Engineer: How does a nanobody grip a mostly helical surface where exposed hydrophobic side chains sit among charged ones, many of them acidic? The target is Group-specific protein from Bacillales.

Target sequence: MIPANIKVQIDEKALKQYIHEQLEQQIQHECLLVDVIKLAILLSMSQRFIEEEFLQDPRVRQFEVRKNKKRWYWYKETTEVIKQIIEDEWNK

Starting nanobody: EVQLVESGGGLVQAGGSLGLSCSASGLISNSNIMGWYRQAPGKQREFVARINSGGYPYYADTVKGRFTISRDNAKNTVYLQMNSLKPEDTAVYYCSSLLPTGTYYWGQGTLVTVSS

Backbone model:
């Protein structure tokens, strides 16, 4: 039986750490699919540029999924191949 | 302060071939998309071909199989080889560069005339 006069103390540092961990776990949830708008945001590039630089390239286009006239890309595979293209071709 | 300068335009007979080149100077990097557009008198400027930074080409349906785009990143130059030319290919041809920001730069244009 807990006495009624027990004060609840909240450790401010522990609460901030818990909130930080929860936010980091939510941020680490990867999308399965991304559309062109999200992909442009992820790359910090214009939609027109990524369309012409990456999305017509067969190495990237193989991961395209179409539904209702909208284009989607497998997030992990598309970002990995785009990273490889940039590493191989932009830094040389 | 980006400059694109086309060369290679001229008069050619139908069925003939002509090669265009475009030299880039200024703040153009290997990450730019290079391309060619054309504009016939009284018509809108239309896409012809583009080539991404890695050399992957893309063509308008009207030129596919006849035109070939290529680039030499060491020289900051893009080329358009035009074969089996038709009178309908007569136009001013413009070189273009597209930056990751979405900004386009354009050359002054070079006239290609295909006579029948």
């Amino acid at each position: 039986m807990i006495p009624a006069n027990i004060k609840v103390q909240i450790d401010e540092k522990a609460l901030k750490q818990y909130i930080h961990e929860q936010l980091e776990q939510q941020i680490q949830h990867e999308c399965l699919l991304v559309d062109v708008i999200k992909l442009a945001i992820l790359l910090s590039m214009s939609q027109r540029f990524i369309e012409e630089e990456f999305l017509q390239d067969p190495r990237v286009r193989q991961f395209e999924v179409r539904k209702n006239k909208k284009r989607w890309y497998w997030y992990k595979e598309t970002t990995e191949v785009i990273k490889q293209i940039i590493e191989d071709e932009w830094n040389k | 302060e980006v400059q694109l300068v086309e060369s290679g335009g001229g008069l050619v007979q139908a069925g003939g071939s002509l090669g265009l080149s475009c030299s880039a100077s200024g703040l153009i990097s290997n990450s730019n998309i290079m391309g060619w557009y054309r504009q016939a008198p009284g018509k809108q400027r239309e896409f012809v071909a583009r080539i991404n930074s890695g050399g992957y080409p893309y063509y308008a349906d009207t030129v596919k199989g006849r035109f070939t785009i290529s680039r030499d990143n060491a020289k900051n130059t893009v080329y358009l080889q035009m074969n089996s030319l038709k009178p309908e290919d007569t136009a001013v041809y413009y070189c273009s560069s597209l930056l990751p920001t979405g900004t386009y730069y354009w050359g002054q244009g070079t006239l290609v005339t295909v006579s029948s």

Analyst: It has to cover the nonpolar patches without stranding the charges beside them. Every structure and binding outcome here is a prediction from modeled complexes, not a measurement. Numbering is sequential along each chain, without an antibody scheme.

Engineer: What does Y56->D + T101->H do to this starting parent?

Analyst: The binder's Y56, in CDR2, lies against target Q56, D57 and P58, while T101 in CDR3 grazes target S46. The pair is computed to be unfavorable, with no reliable pose. Aspartate may be repelled by D57, though the histidine could also be responsible.

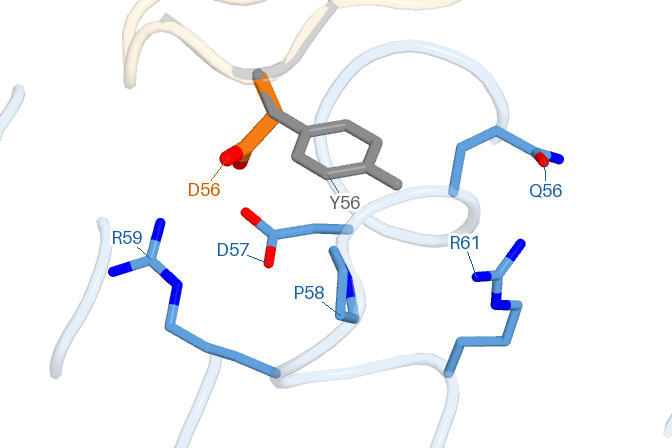
Y56->D is overlaid on the parent's pose near target Q56, D57 and P58, with the old side chain gray, the new one orange and target residues blue. These views use one predicted model apiece and draw its polar contacts as dashes; the text counts only contacts that most of the models share.

Engineer: And G54->A in CDR2?

Analyst: G54 hardly reaches target E89. The substitution is predicted to be harmless but no improvement, so the parent stays. Alanine rests against E89, probably too small a contact to matter.

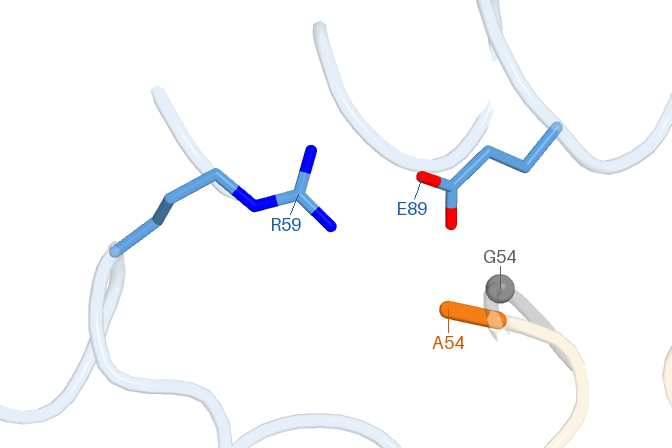
G54->A is shown with target R59 and E89.

Engineer: What about G54->W + T101->S?

Analyst: The old residues only brush target E89 and S46, respectively. This variant comes out far ahead in the prediction and becomes the parent. W54 spreads across target E53, F54, D57, I85 and E89, while S101 still skims S46 and binder S31 loses contact with target W90. Burying that nonpolar surface plausibly explains the gain, although the serine's share is not isolated.

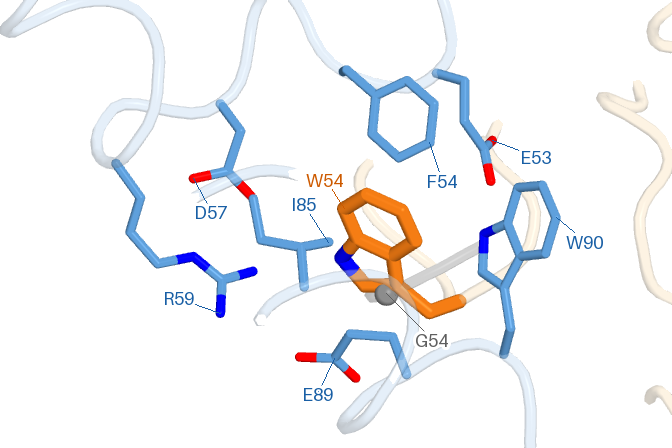
G54->W is shown with target E53, F54, D57, I85 and E89.

Engineer: How does N52->D + W54->Y fare?

Analyst: Binder N52 leans on target E53 and hydrogen-bonds to its backbone, and W54 covers the patch just described. The prediction is strongly unfavorable, and the placement uncertain. Aspartate would put a negative charge beside E53, but tyrosine may contribute too.

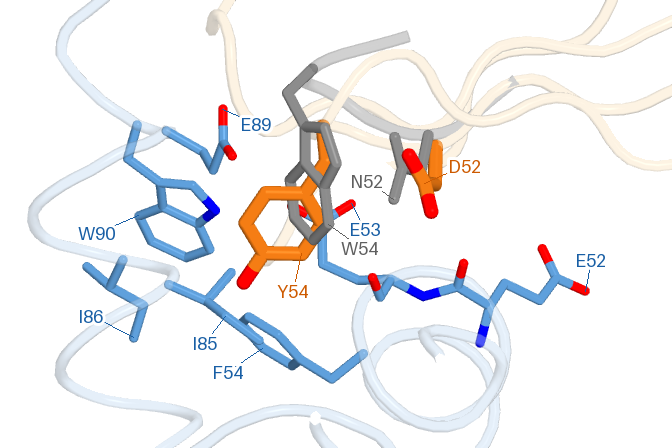
N52->D + W54->Y is overlaid on the parent's pose near target E52, E53, F54 and I85.

Engineer: Take W54->G + L99->T.

Analyst: W54 has its broad footing, whereas L99 in CDR3 only skirts target S46 and F49. Together the substitutions are predicted to destabilize the complex greatly, leaving no dependable pose. Lost tryptophan packing is a likely cause, though L99 might also support its loop.

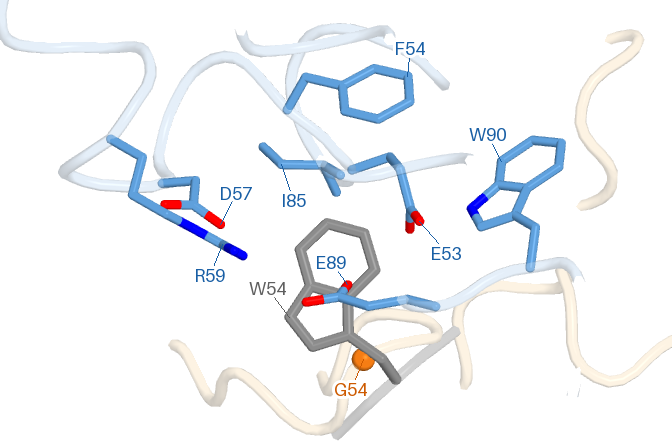
W54->G is shown with target E53, F54, I85 and E89.

Engineer: And W54->L alone?

Analyst: This replaces the ring spanning target E53, F54, D57, I85 and E89. It is predicted to be tolerated, about level with the parent, which keeps W54. Leucine touches just I85 and E89, but binder S31 regains target W90, N52 bonds to the backbone of target E52, and P100 meets target M45. Those additions may offset the smaller side chain.

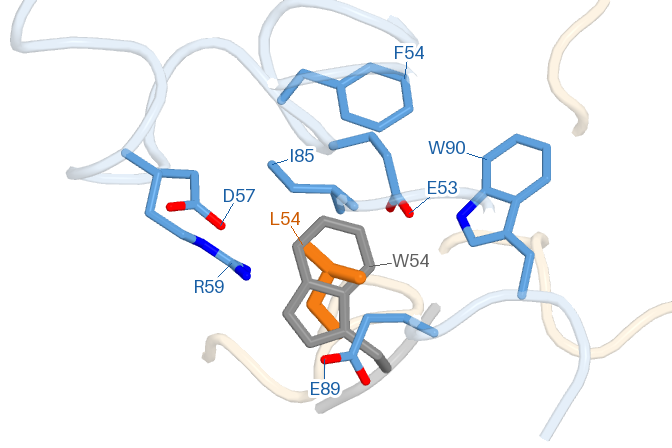
W54->L is shown with target F54, I85 and E89.

Engineer: What happens with S53->H in CDR2?

Analyst: Binder S53 hydrogen-bonds to target E53 through both backbone and side chain. Histidine is predicted to be very harmful, and no convincing complex emerges. The ring probably cannot fit where the small hydroxyl bonds.

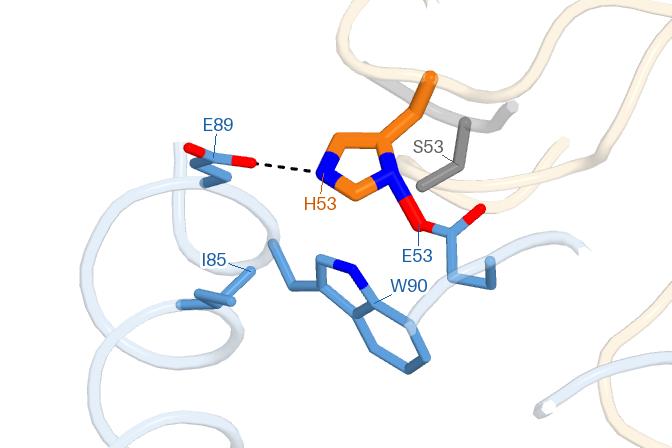
S53->H is shown with target E53, I85, E89 and W90.

Engineer: How about W54->G + L99->P?

Analyst: Again these are the ring over target F54 and I85 and the leucine at the edge of S46 and F49. The variant falls far behind in the prediction, without a trustworthy pose. Beyond the lost packing, proline could distort CDR3, and the effects cannot be separated.

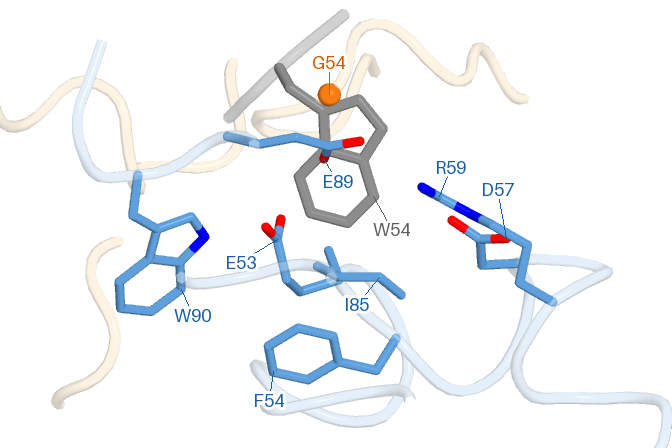
W54->G is shown with target F54, D57, I85 and E89.

Engineer: What does G102->L do in CDR3?

Analyst: G102 makes only glancing contact with target S46. Leucine is computed to be highly unfavorable, with the binder's position unresolved. The contacts don't explain this, but the loop may need glycine's flexibility or small size.

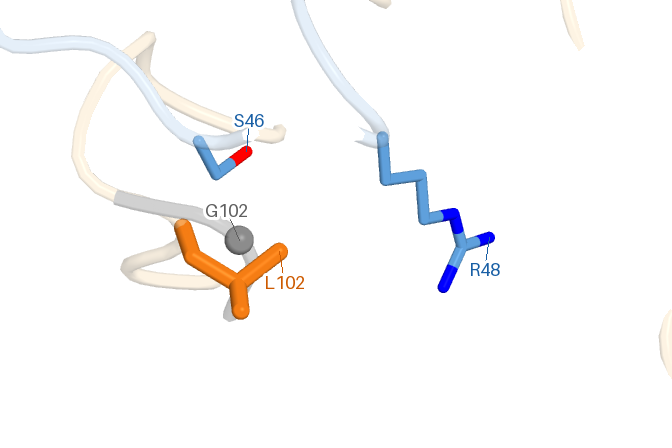
G102->L is shown with target S46 and R48.

Engineer: Consider S53->R + Y104->L.

Analyst: S53 bonds to target E53, while Y104 in CDR3 lies along target R48 and hydrogen-bonds to it. The combination is predicted to be severely damaging and gives no credible pose. Arginine may crowd the serine's site, and leucine cannot supply tyrosine's hydrogen bond.

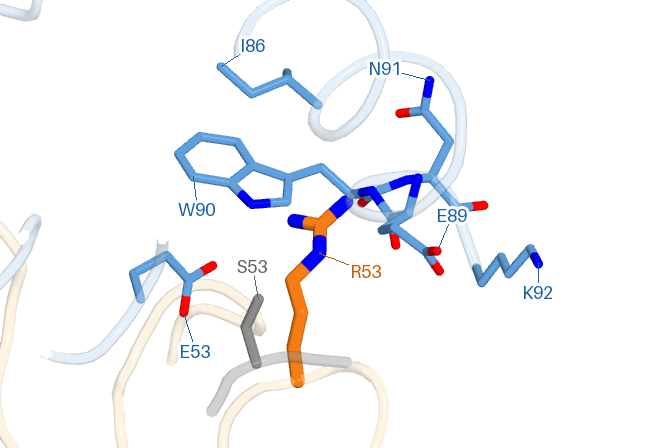
S53->R is overlaid on the parent's pose near target E53, E89 and W90.

Engineer: And R50->Y?

Analyst: Binder R50, in CDR2, rests on target E52 and forms a salt bridge with it. Tyrosine is predicted to destabilize the complex sharply, and the docking becomes uncertain. A neutral ring presumably leaves that acid without its counter-charge.

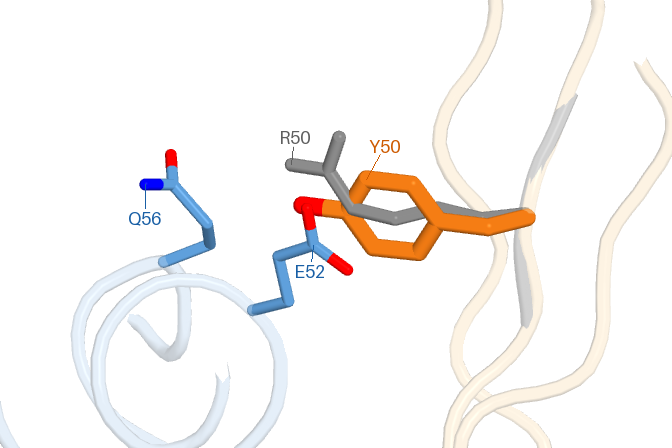
R50->Y is overlaid on the parent's pose near target E52 and Q56.

Engineer: What about Y104->E?

Analyst: The tyrosine has its packing and hydrogen bond with target R48. Glutamate is predicted to be advantageous, and this becomes the parent. E104 forms a salt bridge with R48, and binder S31 again touches target W90. Charge pairing appears to suit this arginine better than an aromatic ring does.

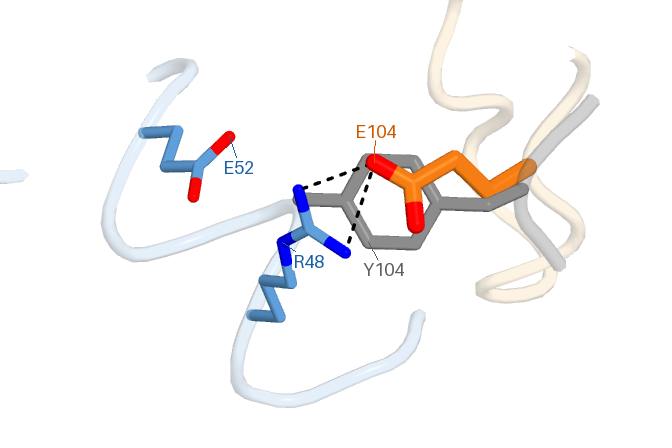
Y104->E is shown with target R48 and E52.

Engineer: How does S53->K compare?

Analyst: The serine still holds target E53 by hydrogen bonds. Lysine comes out far behind in the prediction, with no settled pose. Although its charge complements glutamate, its length probably spoils the close approach.

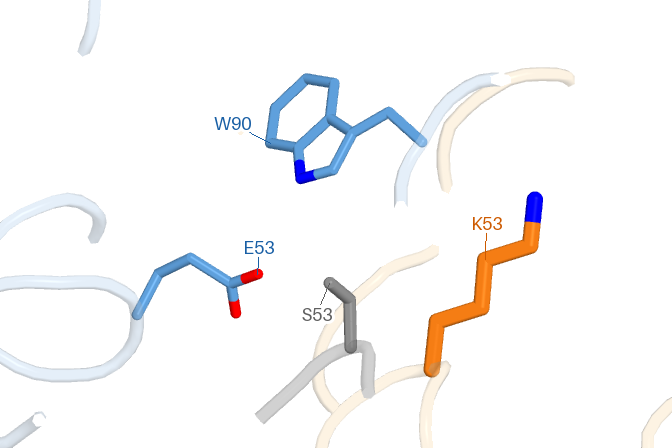
S53->K is shown with target E53 and W90.

Engineer: And I33->F + L98->I?

Analyst: Binder I33, in CDR1, sits against target F49, E52 and E53, and L98 in CDR3 against R48 and F49. This pair is computed to be very unfavorable, and the arrangement is unreliable. Extra bulk at 33 or altered branching at 98 could upset the fit around F49.

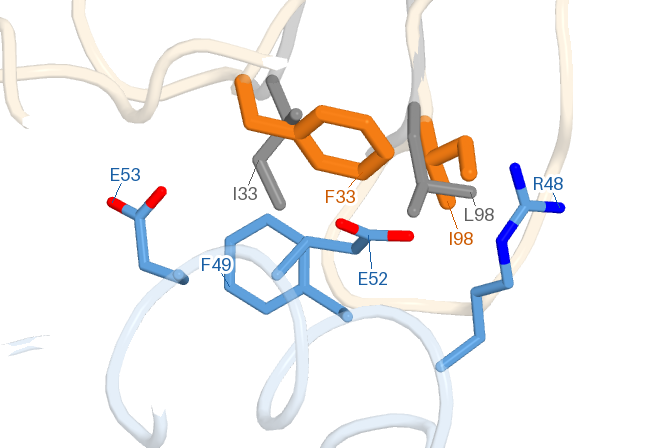
I33->F + L98->I is shown with target R48, F49, E52 and E53.

Engineer: What does S53->R do by itself?

Analyst: It removes the hydroxyl that bonds to target E53. The predicted harm is large, again without a well-defined complex. As with histidine and lysine, size seems to outweigh any attraction to the acid.

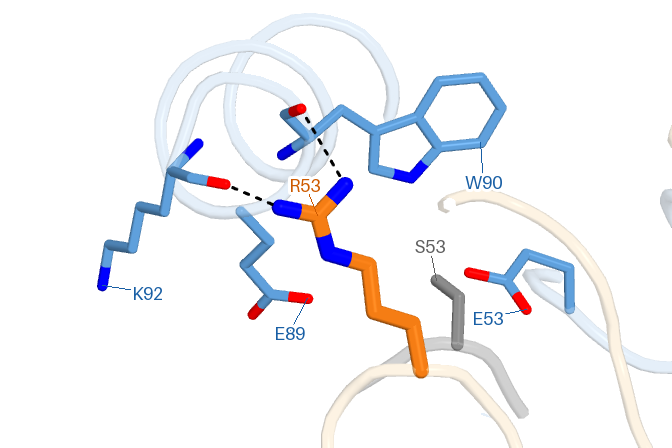
S53->R is shown with target E53, E89 and W90.

Engineer: What of I33->V + Y56->M?

Analyst: I33 contacts target F49, E52 and E53, and in this parent Y56 lies on target Q56 and P58, bonding to the Q56 backbone. The pair is predicted to be helpful and is carried forward. V33 keeps the same partners, while M56 settles against target D57. Slimmer side chains may seat the loops better, but the contacts don't show which substitution matters.

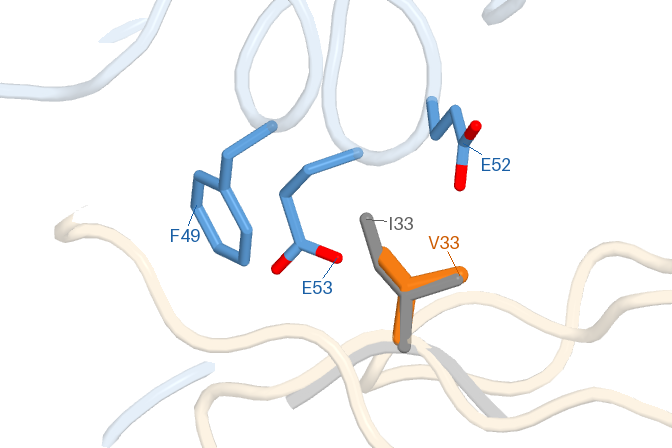
I33->V is shown with target F49, E52 and E53.

Engineer: And V33->L + L98->Y?

Analyst: Both binder residues press on target F49, with V33 also touching E52 and E53, and L98 touching R48. The variant comes out well behind in the prediction, a large loss. The new residues retain those partners, and Y98 adds a hydrogen bond to target S46. Binder R50 gains a salt bridge to E52 but also lies close to target R48. Repulsion between the arginines, or crowding around F49, may outweigh the new bonds.

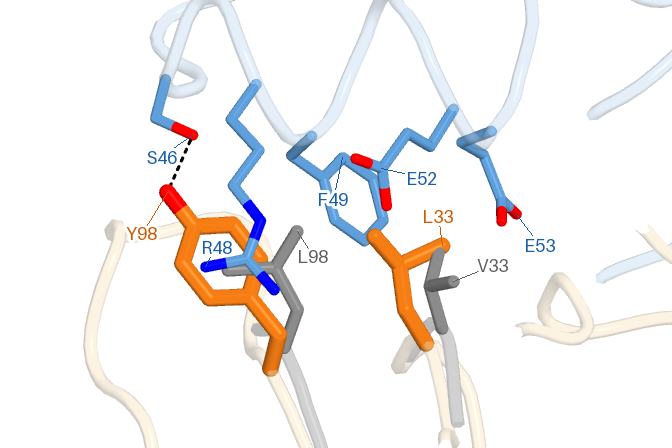
V33->L + L98->Y is shown with target S46, R48, F49, E52 and E53.

Engineer: Which design is best overall?

Analyst: The one carrying I33->V + G54->W + Y56->M + T101->S + Y104->E. It comes out far ahead of the start in the prediction, with a confidently modeled interface.

Final sequence: EVQLVESGGGLVQAGGSLGLSCSASGLISNSNVMGWYRQAPGKQREFVARINSWGMPYYADTVKGRFTISRDNAKNTVYLQMNSLKPEDTAVYYCSSLLPSGTEYWGQGTLVTVSS

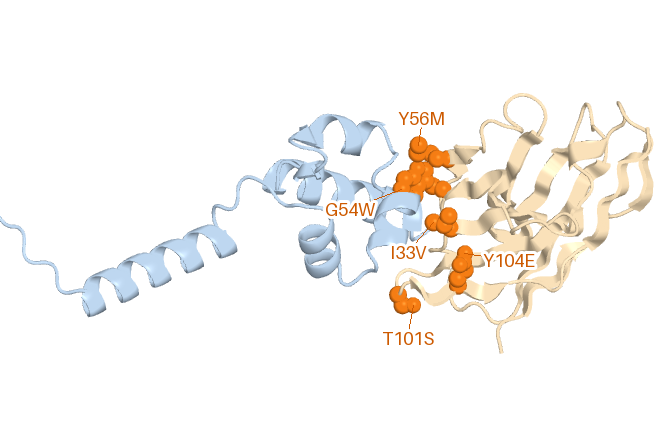
The final complex shows the target in pale blue, the binder in pale orange and side chains that differ from the start as orange spheres.

Engineer: So what does this target want from a binder?

Analyst: The predictions favor compact nonpolar residues around target F49, supplied by binder V33, L98 and P100, the last also bonding backbone to backbone with target S46. They favor a sizable hydrophobe at binder 54, tryptophan or leucine, against target I85 and E89. Small polar N52 and S53 hydrogen-bond to target E53, with S31 and S53 also engaging target W90, and M56 rests on target D57. Binder R50 belongs beside target E52, and an acid at 104 beside target R48, which framework Y37 also hydrogen-bonds.

They disfavor bulk at binder 53, leucine at 102 and a neutral ring at 50. Less certainly, since these come only in paired substitutions, they argue against aspartate at 52 or 56 and against enlarging the residues around F49.